# Editing a nanobody against a helix-turn-helix transcriptional regulator

## The starting design

The starting design was a 113-residue nanobody (VHH), modelled against a helix-turn-helix transcriptional regulator from a Candidatus Fermentithermobacillaceae bacterium. Nothing here was measured: the structures were predicted, and each effect on binding was a computational judgement of the modelled interface. Residues are numbered sequentially along each chain, not by an antibody scheme.

Target sequence (possibly one domain of the protein): MNRFSPSRLRTALQKSGMNQAELAGKMGVSRAALSRILRGLRSPNSRFIAALKRGFPNLPMEYFFEIRPPKEERPGRK

Starting binder: DVQLQASGGGSVQAGGSLRLSCVASQNISSFYALGWYRQVPGSQRERVALIHGDSIFYAGSVEGRFTISRDNAKNSIYLQMNNLKPEDSAVYYCRAVWEKIYWGQGTQVTVSS

Structure prediction before any mutation:
Amino acid sequence: MNRFSPSRLRTALQKSGMNQAELAGKMGVSRAALSRILRGLRSPNSRFIAALKRGFPNLPMEYFFEIRPPKEERPGRK
Amino acid sequence: DVQLQASGGGSVQAGGSLRLSCVASQNISSFYALGWYRQVPGSQRERVALIHGDSIFYAGSVEGRFTISRDNAKNSIYLQMNNLKPEDSAVYYCRAVWEKIYWGQGTQVTVSS
Repeated sequence: MNRFSPSRLRTALQKSGMNQAELAGKMGVSRAALSRILRGLRSPNSRFIAALKRGFPNLPMEYFFEIRPPKEERPGRK
Repeated sequence: DVQLQASGGGSVQAGGSLRLSCVASQNISSFYALGWYRQVPGSQRERVALIHGDSIFYAGSVEGRFTISRDNAKNSIYLQMNNLKPEDSAVYYCRAVWEKIYWGQGTQVTVSS
């Protein structure tokens, strides 16, 4: 299961050279909502997830999600 | 790895102009951030200009005087610097971002009063 990663969003922001106000403006989201999601205090809704494409148009969407590894030695016995 | 080669620095009198160029070793259309930073000895590098997707941001001290641009066909990033002031004297670095941050070597700009 893929999960949204606040740390990957923080990394993308730091590398981008933008500040939070610039990113929020580019995404069309409030600075308060961006700040809470960056700090991991709030889960992003679908509107915020869609806005990531405006914030980082050259990053693939999967960059912002962590993939859980499959379990080893778990044959399909179910 | 991406290599960035910056050039175009030099000495000019106040009020003069310079154009900095930065050539990348691979296609720059894939990077999500392209920019120019500058540094004087004893200070941290400061952002001068940034292209991020279709957005462009400038430091307040250079807005209206400097213009960042790109030419994807030449894998190049430019900084046109007009009405130069002594406080613009610094080493200028181009920067490109994809999976990590890539820096150019730097080019010295010296503005004499």

The binder sat across the target's helical K15 and S16 and the adjoining loop residues G17 and M18, reaching also E22, K26 and a loop containing F56, N58 and L59. In CDR1, the backbone of F31 hydrogen-bonded to target N58, Y32 lay against S16, N58 and L59, and A33 touched S16. Framework R47 formed a salt bridge with target E22 and a hydrogen bond to the G17 backbone.

In CDR2, L50, H52 and F57 gathered around target M18, while H52 and S55 hydrogen-bonded to K26. CDR3 engaged target K15 through R95, V97 and the backbone of E99. Each round was compared with the best design up to that point, called the working design.

## Round 1: F31→H, A33→Y and L50→F

Due to F31→H, A33→Y and L50→F, the predicted interaction was severely undermined. Binder F31 had bonded through its backbone to target N58, A33 had touched S16, and L50 had covered G17 and M18. The variant could not be placed reliably. Aromatic rings at 33 and 50 may have crowded the interface, but no single edit could be blamed, and none was kept.

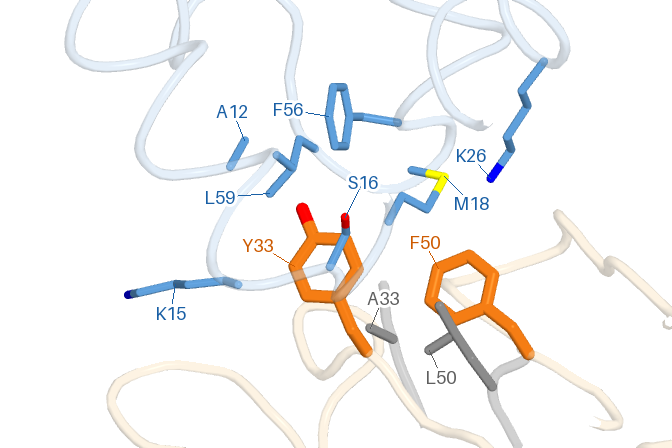
A33→Y and L50→F near target K15, S16 and M18, with old side chains in gray, new ones in orange and target residues in blue. Dashes in these pictures mark polar contacts in a single prediction; some don't hold up in repeat predictions, and the text doesn't count them.

## Round 2: Y32→S, A33→V and W98→P

When Y32→S, A33→V and W98→P were applied, predicted binding fell steeply. No dependable complex emerged. Serine removed the binder ring that had spanned target S16, N58 and L59, and valine added bulk beside S16. W98 had no stable target contact, although proline could have distorted CDR3. Any of these might have contributed, and the set was discarded.

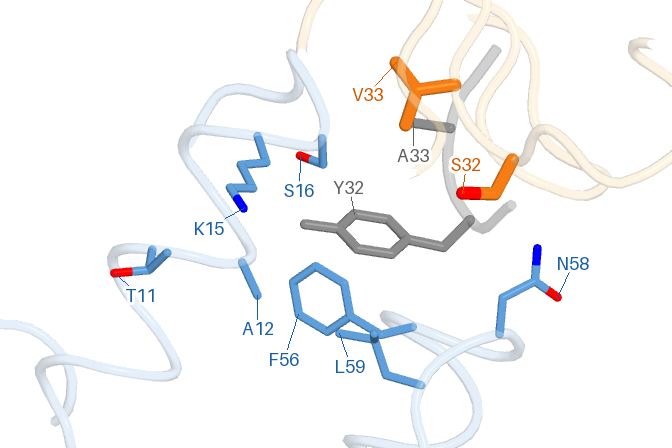
Y32→S and A33→V beside target S16, F56, N58 and L59.

## Round 3: A33→V

It seemed from the prediction that A33→V alone left affinity lower. Binder residue 33 touched target S16 both before and after, so no lost contact explained the decline. A branched side chain may simply have fitted less comfortably than a methyl group so close to the helix. Alanine stayed.

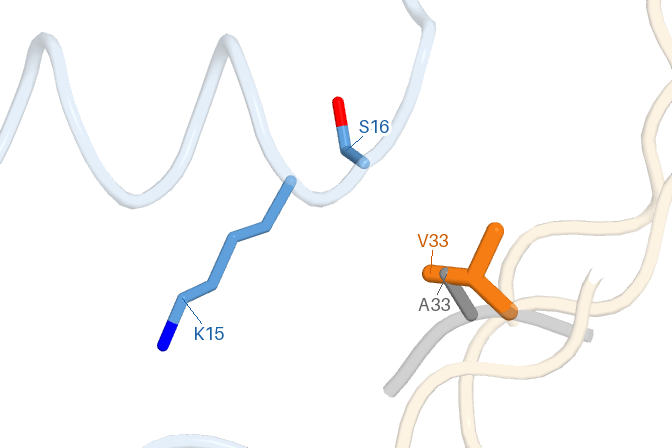
A33→V next to target K15 and S16.

## Round 4: R95→T

As for R95→T, predicted binding suffered badly. In CDR3, the arginine had hydrogen-bonded to the backbone of target K15; with threonine, the binder had no trustworthy placement. Backbone carbonyls near a helix end are good acceptors for arginine, and threonine was probably too short to reach them. The edit was dropped.

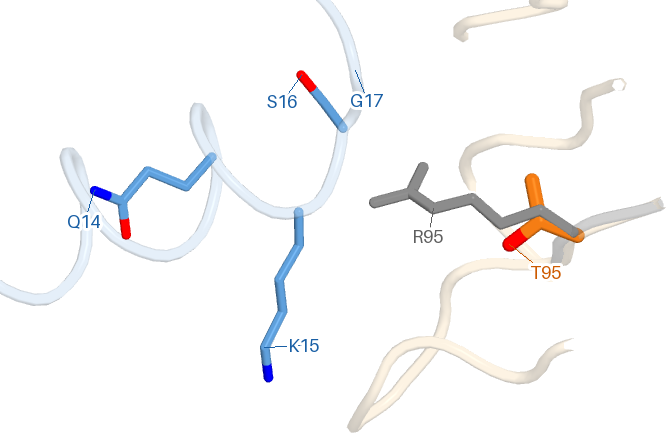
R95→T near target Q14 to G17, with the variant overlaid on the earlier design's pose.

## Round 5: A33→L, D54→L and I101→S

Together, A33→L, D54→L and I101→S were predicted to make a much looser binder than the working design. Binder A33 had rested against target S16, whereas D54 only grazed K26 and I101 only grazed K15. The variant's position was uncertain. Crowding at 33 would agree with round 3, but the other edits could not be excluded, and all were set aside.

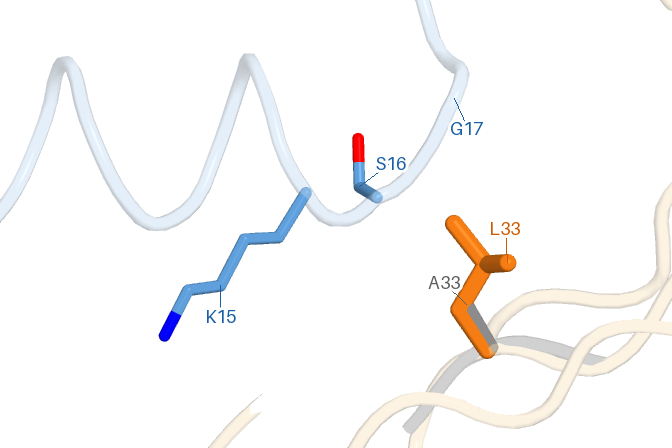
A33→L near target K15, S16 and G17, superimposed on the earlier design's pose.

## Round 6: S55→E

If S55→E were made, the prediction indicated, binding would be compromised. Binder S55 in CDR2 had both touched and hydrogen-bonded to target K26. Glutamate kept the contact but lost the bond, and formed no salt bridge despite its complementary charge. Elsewhere, binder L50 gained contact with S16 and R95 bonded to the Q14 backbone, evidently without compensating. Serine was retained.

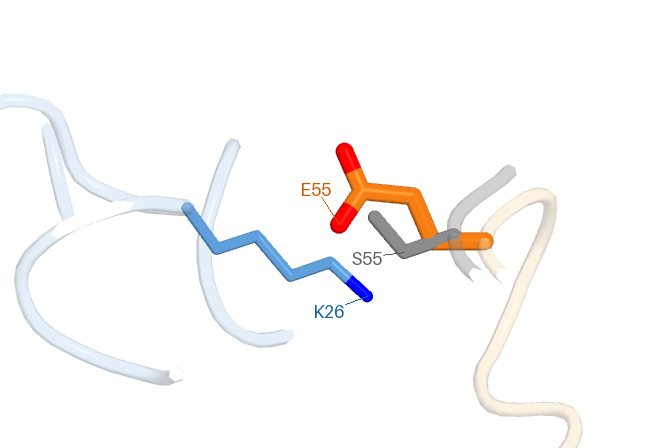
S55→E beside target K26.

## Round 7: H52→V, S55→E and I101→D

With H52→V, S55→E and I101→D, the computed interaction was greatly weakened. Binder H52 had lain against target S16, M18 and F56 and, like S55, had hydrogen-bonded to K26; I101 had merely brushed K15. No reliable arrangement was found. The decline exceeded that for S55→E alone, implicating the lost ring at 52, the new charge at 101, or both. None was adopted.

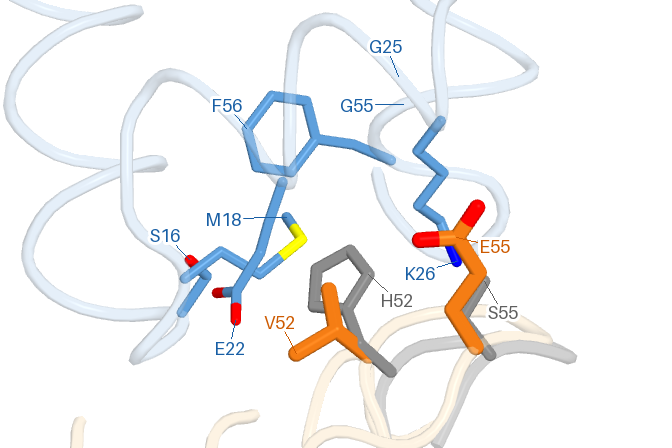
H52→V and S55→E near target S16, M18, K26 and F56, shown on the earlier design's pose.

## Round 8: W98→H

Once W98→H was applied, predicted binding went up. Neither residue at this CDR3 position made a persistent target contact, and the binder actually lost the contacts of A33 with S16 and V97 with K15. The contacts therefore did not explain the gain, which may have arisen indirectly through the loop's shape. H98 entered the working design.

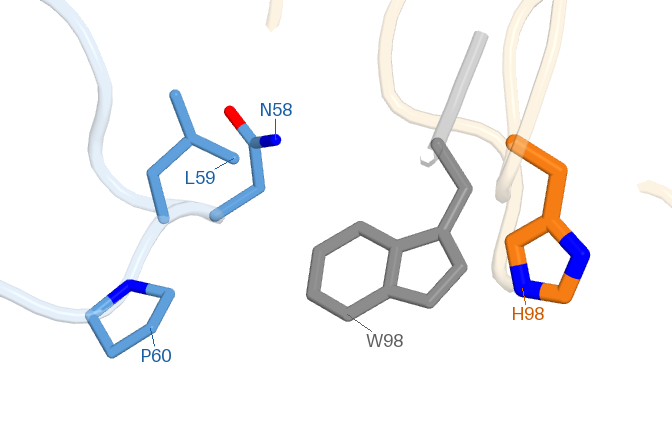
W98→H, with target N58, L59 and P60.

## Round 9: R95→S

R95→S appeared to leave predicted affinity far lower. The hydrogen bond from binder R95 to the target K15 backbone disappeared, and serine made no lasting contact in its place. As with threonine, a short hydroxyl-bearing side chain apparently could not cover the distance. Arginine remained.

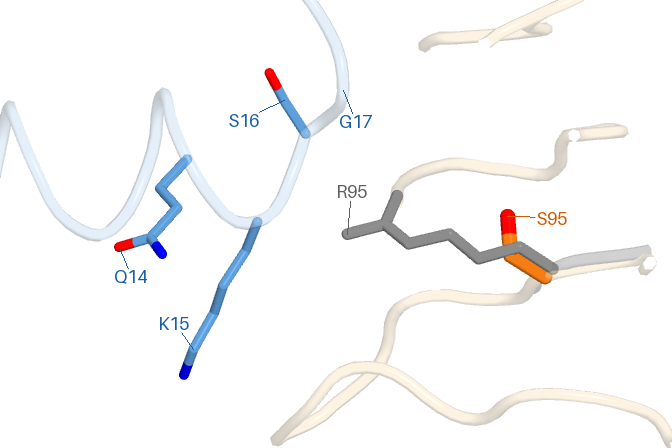
R95→S opposite target Q14 to G17.

## Round 10: S55→A

In the case of S55→A, modelled binding suffered. Binder S55 only skimmed target K26 in the working design of the time, whereas alanine lay against it, and the A33–S16 and V97–K15 contacts returned. These additions did not account for a decline. Since glutamate had also fared worse, serine's small hydroxyl may have suited K26 or the CDR2 turn. The edit was not kept.

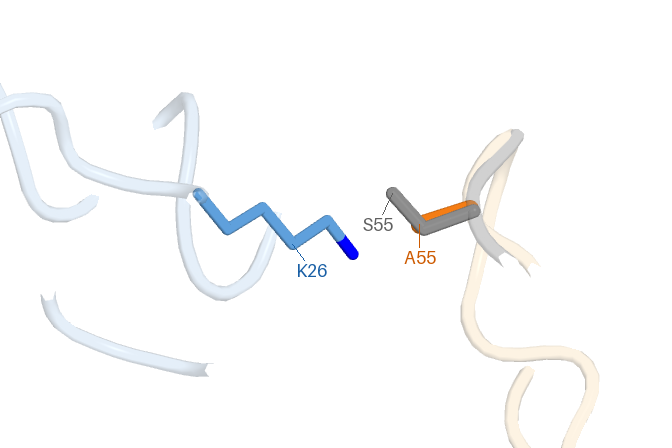
S55→A next to target K26.

## Round 11: L50→T, H52→M and F57→S

The combination of L50→T, H52→M and F57→S likely made a far looser binder, according to the prediction. All three original CDR2 residues had contacted target M18, with L50 also meeting G17, H52 meeting S16 and K26, and F57 meeting E22. The variant had no credible placement. Dismantling the cover over the methionine was a plausible collective cause, and the working design stood.

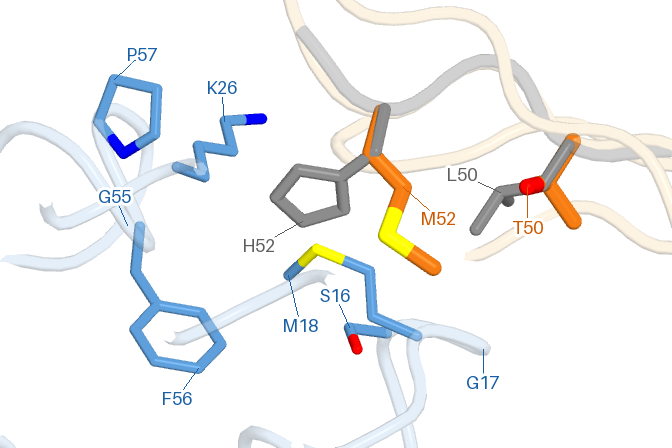
H52→M and L50→T around target S16, G17, M18 and K26, overlaid on the earlier design's pose.

## Round 12: G53→Y, F57→N and R95→T

Were G53→Y, F57→N and R95→T made, predicted binding would be heavily compromised. Binder G53 had lightly touched target K26, F57 had covered M18 and E22, and R95 had bonded to the K15 backbone. The complex could not be modelled with confidence. R95→T alone had been as damaging in round 4, so little could be learned about its companions. All were discarded.

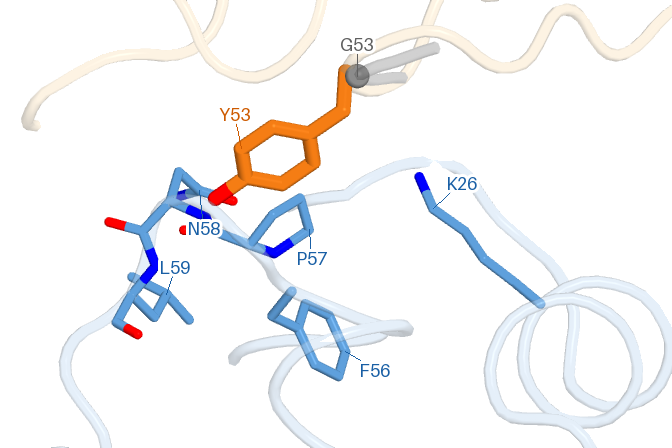
G53→Y near target K26, F56 and N58, superimposed on the earlier design's pose.

## Round 13: R95→K

Owing to R95→K, the modelled interaction was undermined. Lysine preserved the charge but lost the hydrogen bond to the target K15 backbone, making only glancing contact with K15, S16 and G17. Contacts gained between binder and target (Y32–L59, A33–S16 and an S55–K26 hydrogen bond) did not offset this. The decline was milder than with serine or threonine, suggesting that length and charge helped but that arginine's guanidinium group mattered too. R95 was kept.

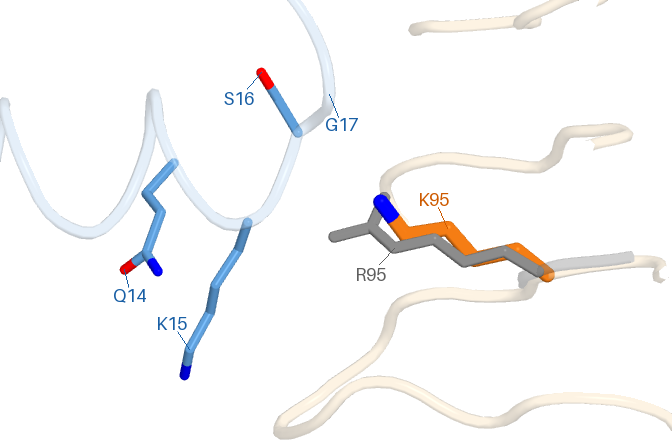
R95→K facing target Q14 to G17.

## Round 14: F57→Y

On applying F57→Y, computed binding rose. Tyrosine lay against target M18 and E22, just as phenylalanine had, so the contacts left the gain unexplained. It preserved the ring beside the methionine, and its hydroxyl may have suited the polar surroundings of E22, although no new hydrogen bond appeared. Y57 joined H98 in the working design.

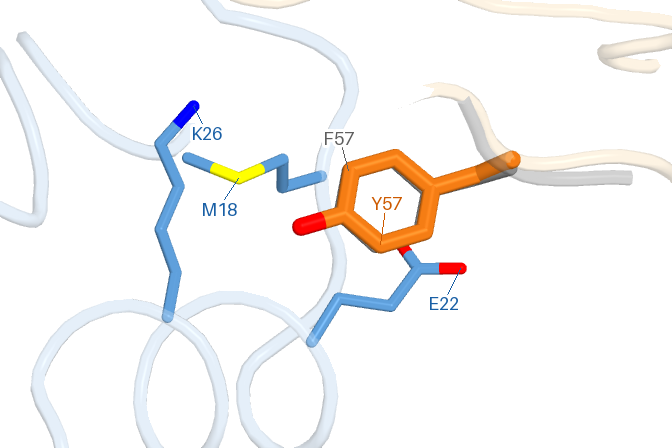
F57→Y beside target M18, E22 and K26.

## Round 15: Y32→F, H52→F and D54→G

It seemed that Y32→F, H52→F and D54→G left predicted affinity higher. Binder F32 kept the contacts with target S16, N58 and L59, added K15 and F56, and hydrogen-bonded through its backbone to N58. F52 gave up histidine's hydrogen bonds to K26 but lay against S16, M18, K26, F56 and N58. G54 lost the aspartate's faint contact with K26.

Nearby, the backbone of binder G53 bonded to K26, L50 reached S16, and R95 gained a bond to the Q14 backbone. The less polar rings may have suited the surface around M18 and F56, and glycine may have let CDR2 adjust. The gain belonged to the set, and all three were carried forward.

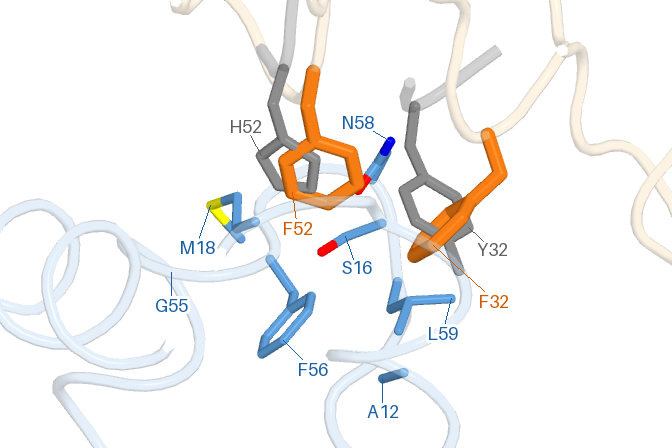
H52→F and Y32→F among target S16, M18, F56, N58 and L59.

## Round 16: R95→D

With regard to R95→D, predicted binding suffered severely. Binder R95 had by then been hydrogen-bonding to the backbones of both target Q14 and K15, and the aspartate variant could not be positioned reliably. A short, negative side chain could neither donate those bonds nor be expected to favor carbonyl oxygens. The edit was rejected.

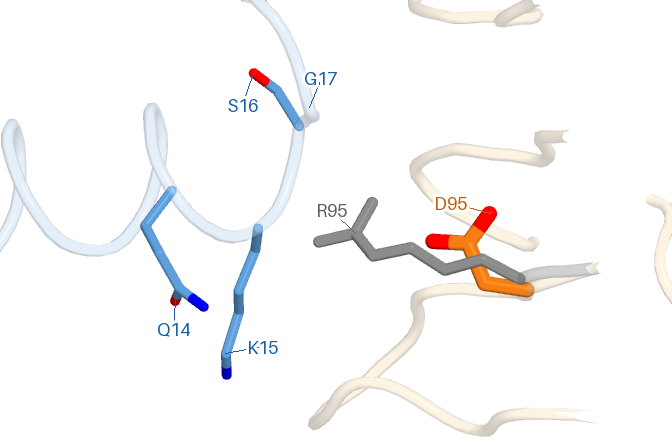
R95→D near target Q14 to G17, shown on the earlier design's pose.

## The resulting design

The best design was that of round 15, carrying Y32→F, H52→F, D54→G, F57→Y and W98→H. Its interface was modelled with confidence, and its predicted binding was far better than at the start.

Final binder: DVQLQASGGGSVQAGGSLRLSCVASQNISSFFALGWYRQVPGSQRERVALIFGGSIYYAGSVEGRFTISRDNAKNSIYLQMNNLKPEDSAVYYCRAVHEKIYWGQGTQVTVSS

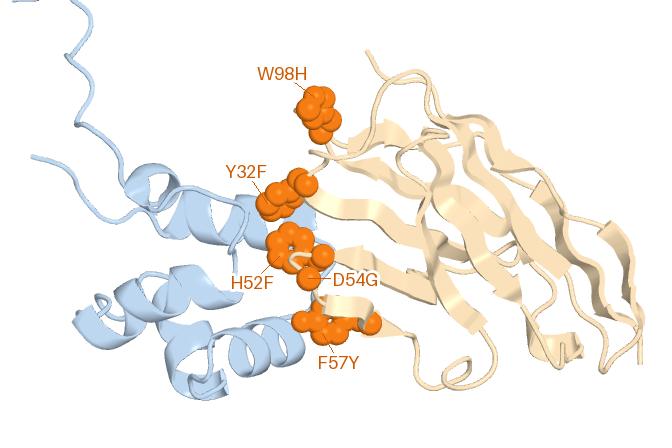
The whole final complex, with the target in pale blue, the binder in pale orange and side chains that differ from the start as orange spheres.

## What the target wants from a binder

The predictions favored arginine at binder position 95, donating hydrogen bonds to the target's Q14 and K15 backbone; every replacement fared worse, even lysine. They also favored a largely nonpolar cover over target S16, M18 and F56, supplied by F32, L50 and F52, with Y57 across M18 and E22. The two phenylalanines were supported only jointly with G54.

Small residues were preferred at 33, where alanine met target S16, and at 55, where serine bonded to K26 alongside the G53 backbone. Histidine was preferred to tryptophan at 98 without steady target contact. The binder's R47 link to G17 and E22, and the contacts of V97, E99 and I101 with K15, completed the interface but were never tested singly.

The predictions argued against replacing R95, enlarging A33, stripping the side chains around target M18, or assuming that an acidic residue at 55 would pair usefully with K26.